Side-chain preferences of a minibinder against zebrafish ARL2-binding protein

A leucine at the start of a helix, just beyond an acidic loop, is the landmark of the surface studied here. It belongs to ADP-ribosylation factor-like protein 2-binding protein from Danio rerio, against which variants of a helical, 76-residue minibinder were ranked. Every structure and every effect on binding described below was predicted by computation, and none was measured.

Target sequence: MVDMQSLDEEDFSVSKSSDADAEFDIVIGNIEDIIMEDEFQHLQQSFMEKYYLEFDDSEENKLSYTPIFNEYIEILEKHLEQQLVERIPGFNMDAFTHSLKQHKDEVSGDILDMLLTFTDFMAFKEMFTDYRAEKEGRGLDLSTGLVVKSLNSSSASPLTPSMASQSI

Starting binder: PPEEKRAFFARADRLEARVRKRLANHPRFQQHFLAMLEDLRKAAAEYARRGLPFDDLFEDLDEFERLLEENIRRNQ

The starting binder could not be placed reliably on the target. Each trial mutated the current lead, initially this binder, and was judged against it.

In trial 1, which combined R28H, Q31K, H32Y and F64V, predicted binding remained as poor as before. Three substitutions in helix 2 and a smaller hydrophobic residue in helix 3 left the placement uncertain, so there were no contacts to interpret.

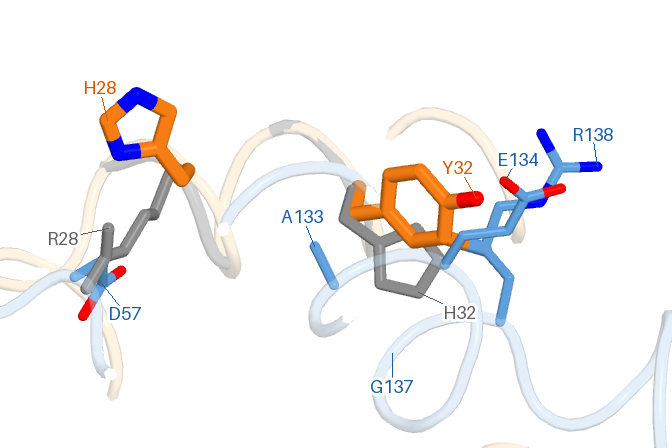
H32Y and R28H near target Asp57, Glu134 and Arg138, with the old binder laid onto the new pose (old side chains gray, new ones orange, target residues blue). Only one of the repeated predictions is pictured each time, with dashes for its possible hydrogen bonds; the description keeps to bonds found in a majority of the models.

When R28L, A43W, R50Y and L52D were made in trial 2, modelled binding stayed equally poor. Adding hydrophobic bulk to helix 2 and an acid to a loop produced no dependable complex, and the starting binder remained the current lead.

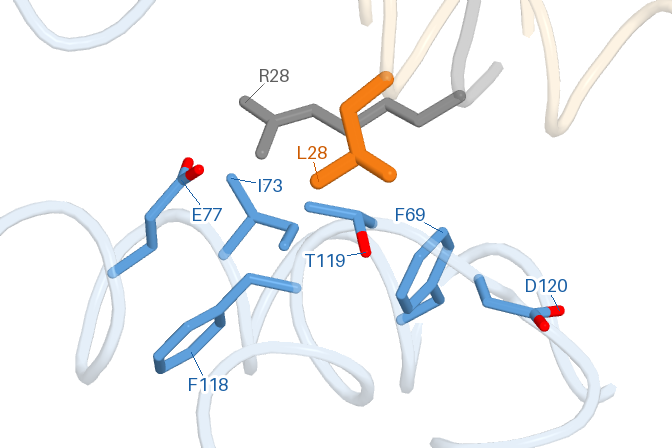
R28L among target Phe69, Ile73, Glu77 and Thr119.

Carrying D39S, the binder of trial 3 was predicted to bind far more readily. It now adopted a defined pose in which Ser39, on helix 2, lay against target Glu60 and Asn61 and hydrogen-bonded to the Asn61 backbone. An aspartate was probably repelled by this acidic loop, whereas a small, neutral hydroxyl could approach it. This variant became the current lead.

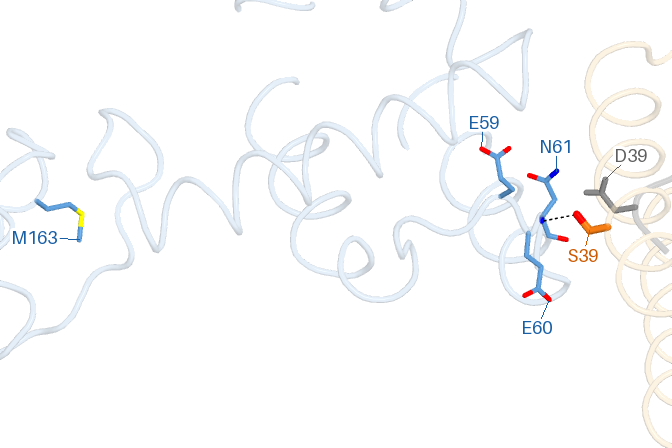
D39S beside target Glu59, Glu60 and Asn61.

The mutant of trial 4, bearing E3P, H32N, L67M and R74K, looked like a large step backward in predicted binding. Binder His32 had touched target Tyr65, Thr66, Phe69 and Phe121, with a hydrogen bond to Thr66, while Leu67 on helix 3 had rested on target Leu63 and Thr66. Binder Arg74 had only grazed the target, and Glu3 had made no lasting contact. The mutant lacked a reliable pose, and no single mutation could be blamed.

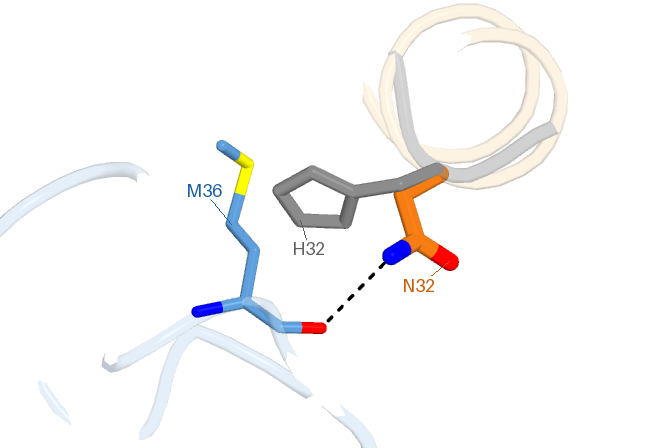
H32N near target Met36, with the old binder laid onto the new pose.

Trial 5 examined R28S, which severely impaired computed binding. Arg28, on binder helix 2, had lain along target Ile73 and Thr119, forming a salt bridge with Glu77 and a hydrogen bond to the Phe118 backbone. Serine has neither the reach nor the charge for this role, which probably explains why the pose became uncertain.

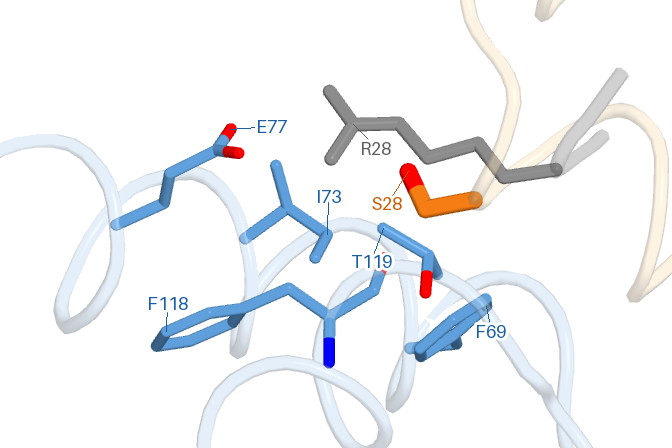
R28S with target Ile73, Glu77, Phe118 and Thr119.

With R18M in trial 6, predicted binding suffered. Neither residue at this helix 1 position held a steady contact with the target. Elsewhere, binder Phe29 left target Phe69 and binder Gln31 left target Asp120, although hydrogen bonds to target Asn61 and Asn70 appeared. Any effect was presumably indirect.

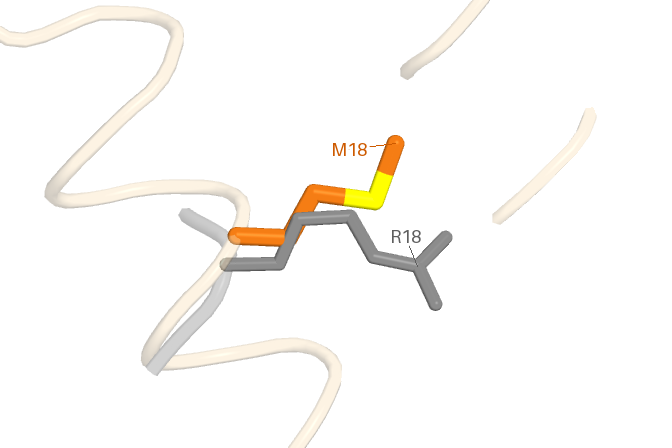
R18M, with no target residue near enough to be drawn.

When F29T, Q31L, H32L and A35L were introduced in trial 7, expected binding fell sharply. Besides replacing His32, these mutations removed three other contact residues of helix 2. Phe29 had packed against target Phe69 and Ile73, Gln31 had hydrogen-bonded to target Asp120 and the Phe121 backbone, and Ala35 had sat against target Asn61. No reliable pose survived, perhaps because aromatic packing and polar bonds were withdrawn together.

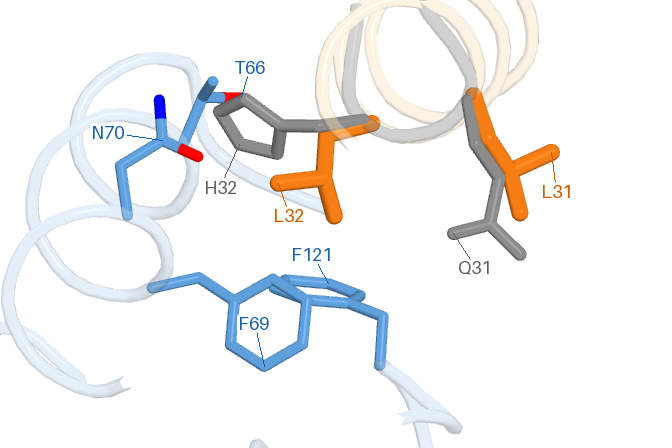
H32L and Q31L near target Thr66, Phe69 and Phe121, with the old binder laid onto the new pose.

Bearing D60F, the binder of trial 8 was predicted to bind far less readily. Asp60, on helix 3, had touched target Leu63. The phenylalanine kept that contact and also reached target Pro67, Pro161, Met163 and Ala164, but in a different pose. The extra hydrophobic contact apparently did not compensate for the rearrangement.

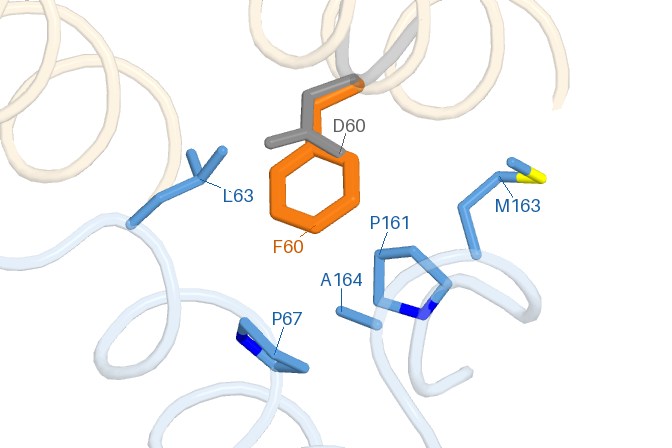
D60F with target Leu63, Pro67, Pro161 and Met163, the old binder laid onto the new pose.

The R28T mutant of trial 9 looked much weaker in the model. Binder Thr28 touched target Phe69, Thr119 and Asp120 and bonded to the Thr119 backbone, but the links to target Glu77, Phe118 and Ile73 were gone. A new salt bridge from binder Arg74 to target Glu74 did not rescue it. Together with R28S, this suggested that a short hydroxyl side chain could not replace the long, cationic arginine.

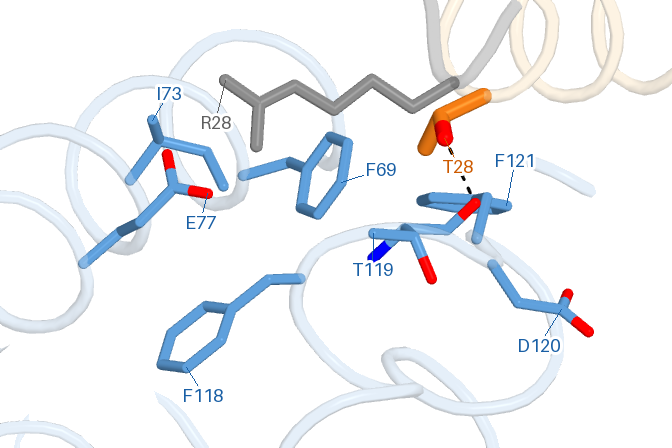
R28T among target Phe69, Glu77, Thr119 and Asp120.

Trial 10 examined H32L, F33T, A35H and L67M, which together greatly impaired predicted binding. Binder His32, Leu67 and, marginally, Phe33 had all met target Thr66, and binder Ala35 had adjoined target Asn61. Reshaping so much of one patch may have spoiled the fit, but the mutant could not be placed well enough to tell.

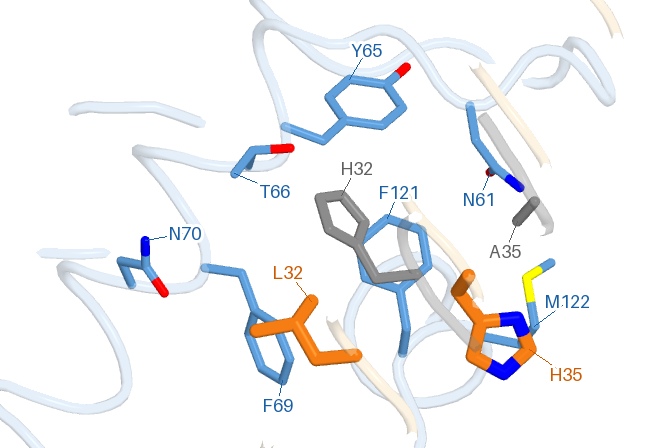
H32L and A35H with target Asn61, Thr66, Phe69 and Phe121.

With R18M, M36V, A43K and E69R in trial 11, predicted binding improved. Only binder position 36, on helix 2, steadily touched the target, and valine met Asn61, Lys62 and Leu63 there just as methionine had. Binder Phe33 settled onto target Thr66, while binder Ala35 lost its backbone hydrogen bond to target Asn61. A more compact side chain or the added positive charge may have helped, but the contacts did not identify a cause. All four mutations passed into the current lead, including R18M, which had been unfavorable alone.

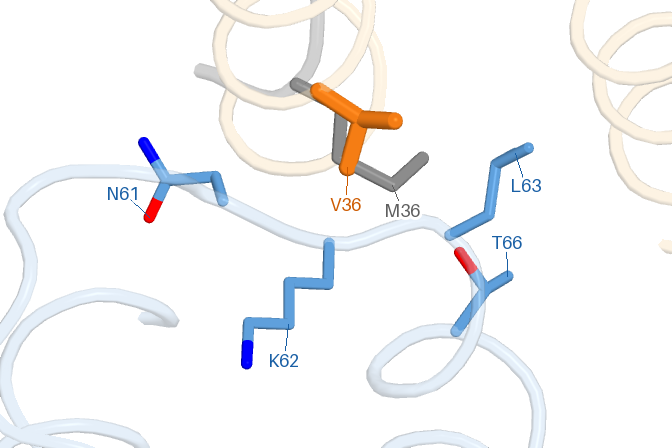
M36V beside target Asn61, Lys62, Leu63 and Thr66.

When H32S, A35H, S39L and L67T were made in trial 12, modelled binding dropped steeply. Binder His32 and Leu67, both on target Thr66, gave way to smaller residues, while binder Ala35 and Ser39, both on target Asn61, gave way to bulkier ones. Thinner packing on the helix and crowding at the loop could each have contributed to the loss of a defined pose.

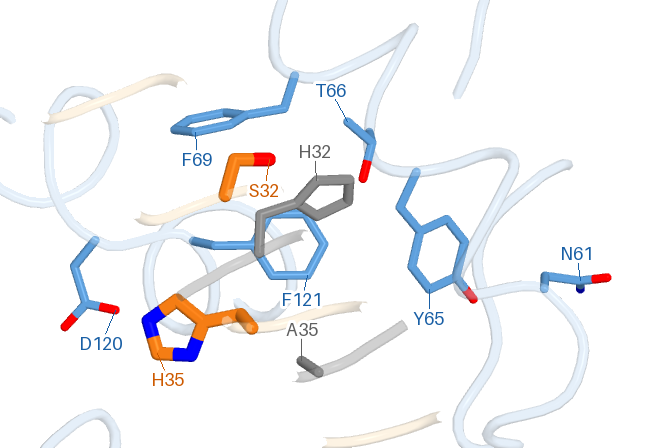
H32S and A35H near target Asn61, Tyr65, Thr66 and Phe121.

Carrying V36Q, the binder of trial 13 was predicted to bind much as before. Glutamine stayed against target Asn61 and Leu63 and added hydrogen bonds to target Thr66 and the Lys62 backbone. These bonds may only have repaid the cost of removing water from the amide. Valine was retained.

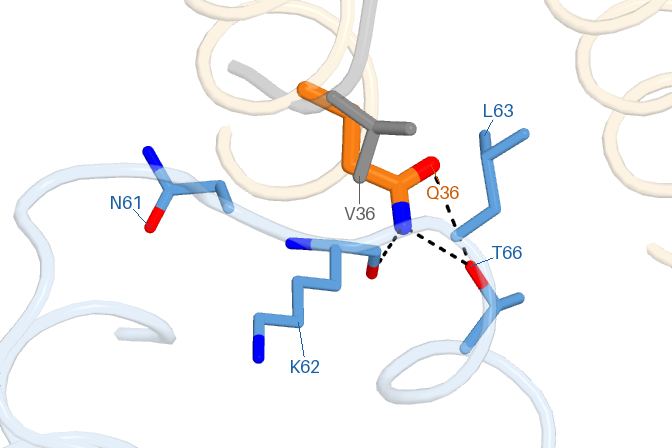
V36Q with target Asn61, Lys62, Leu63 and Thr66.

The S39D mutant of trial 14 looked like a major setback for predicted binding. The aspartate kept the serine's contacts with target Glu60 and Asn61 and even added a hydrogen bond to Asn61, but binder Gln31 lost its bonds to target Asp120 and Phe121. As in trial 3, the likely liability was a negative charge beside the acidic loop, which additional hydrogen bonding did not offset.

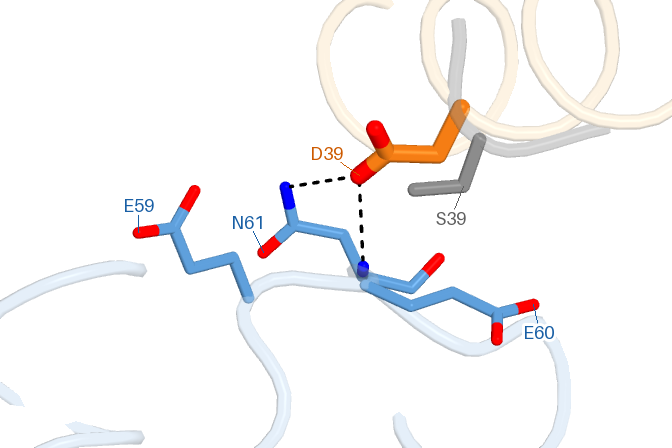
S39D next to target Glu59, Glu60 and Asn61.

Trial 15 examined R28N, Q31W, V36L and N71L, which badly impaired computed binding. The mutations removed the polar groups through which binder Arg28 and Gln31 had engaged target Glu77 and Asp120, and the placement became unreliable. Given trials 5 and 9, losing the arginine could have sufficed, although the other mutations may have contributed.

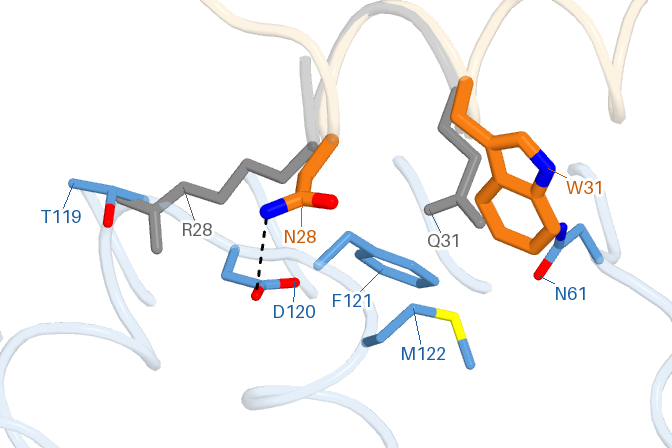
R28N and Q31W near target Thr119, Asp120 and Phe121, with the old binder laid onto the new pose.

With H32N, F33Y, D60E and E63L in trial 16, predicted binding was essentially unaffected. Binder Asn32 lost target Tyr65 but kept the hydrogen bond to Thr66 and the packing against Phe69 and Phe121, while binder Tyr33 stayed on target Thr66. On helix 3, the new Leu63 met the target's own Leu63, as glutamate had, and binder Glu60 only brushed it. Asparagine could therefore serve at position 32, at least in this setting, despite its presence in trial 4. The current lead was unchanged.

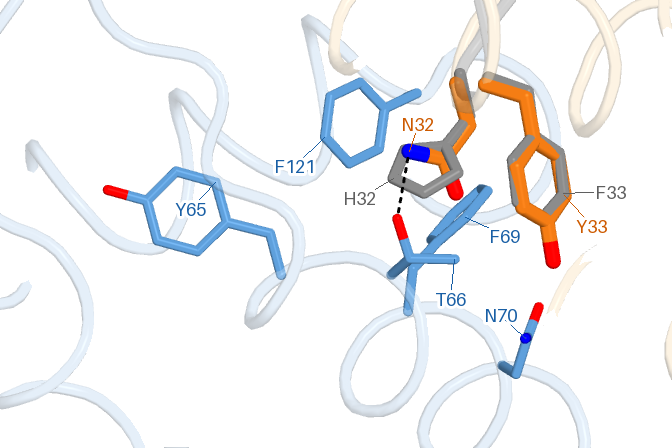
H32N and F33Y with target Tyr65, Thr66, Phe69 and Phe121.

When F33H was made in trial 17, expected binding went up. The histidine, on helix 2, made only glancing contact with target Thr66, where phenylalanine had packed, and binder Asn71 gained a hydrogen bond to target Asn70. A smaller ring may have let helix 3 settle more favorably, although the local contacts alone did not explain the gain. This variant became the current lead.

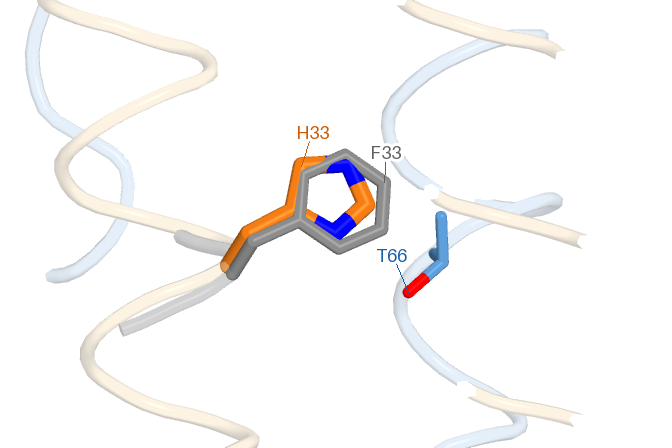
F33H beside target Thr66.

Bearing E3P, K5A, H32V and N71Q, the binder of trial 18 was predicted to bind about as readily as the current lead, and did not replace it. The two helix 1 mutations lay outside the interface, and binder Gln71 preserved the bond to target Asn70. Binder Val32 gave up target Tyr65 and the hydrogen bond to Thr66, yet still packed against Thr66, Phe69 and Phe121. Fitting this partly aromatic patch therefore seemed to matter more than hydrogen bonding to it.

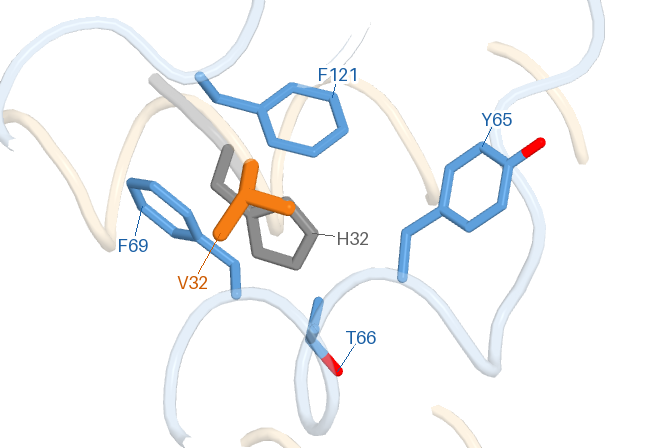
H32V among target Tyr65, Thr66, Phe69 and Phe121.

The mutant of trial 19, with E3P, A7E, F9L and A35L, looked roughly neutral for predicted binding. None of the three helix 1 positions steadily engaged the target. Binder Leu35 stayed on target Asn61 and exchanged Phe121 for Met122, while binder Lys43 formed a salt bridge with target Glu60. There was apparently room for leucine but no net benefit from the set, which was not carried forward.

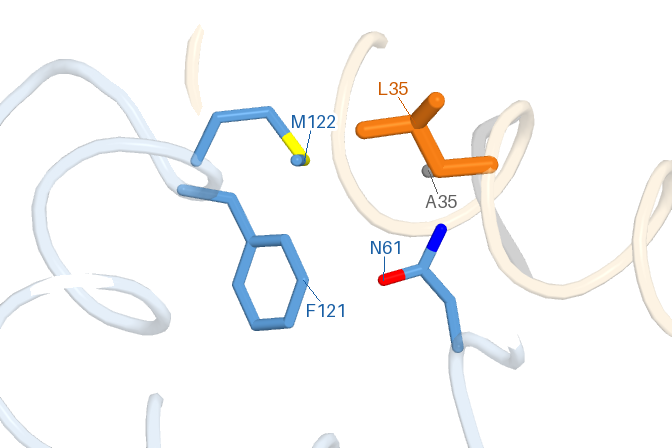
A35L with target Asn61, Phe121 and Met122.

The best design overall was that of trial 17, which carried R18M, F33H, M36V, D39S, A43K and E69R. It ranked far above the starting binder, and its interface was predicted with confidence.

Final binder: PPEEKRAFFARADRLEAMVRKRLANHPRFQQHHLAVLESLRKKAAEYARRGLPFDDLFEDLDEFERLLRENIRRNQ

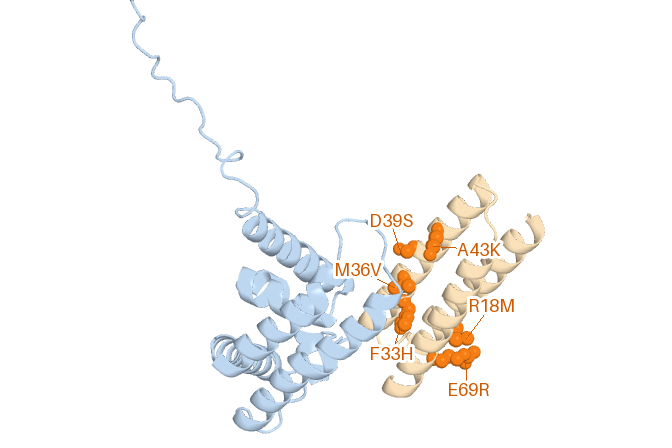
The final complex, with the target in pale blue, the binder in pale orange and side chains that differ from the start as orange spheres.

Taken together, the predictions favored an interface carried by binder helix 2, with the clearest preferences at its two ends. Position 28 called for arginine, long enough to lie along target Ile73 and pair with Glu77, and position 39 for a small, neutral serine against the acidic loop. Between them, binder Phe29 covered target Phe69 and Ile73, and binder Gln31 bonded to target Asp120 and Phe121, although neither was mutated alone. Histidine was preferred to phenylalanine at position 33. Other positions were more permissive: 36 accepted valine or glutamine, and, alongside other mutations, 32 accepted asparagine or valine in place of histidine and 35 accepted leucine in place of alanine.

Helix 3 supplied support, with binder Asp60, Glu63 and Phe64 around target Leu63, binder Leu67 on target Thr66 and Pro67, and an amide at position 71 bonded to target Asn70. Every variant that replaced Leu67 fared badly, though always with other mutations, so keeping leucine was the cautious choice. The predictions most clearly disfavored a short, uncharged residue at position 28, an aspartate at position 39 and a phenylalanine at position 60, even where these brought new contacts.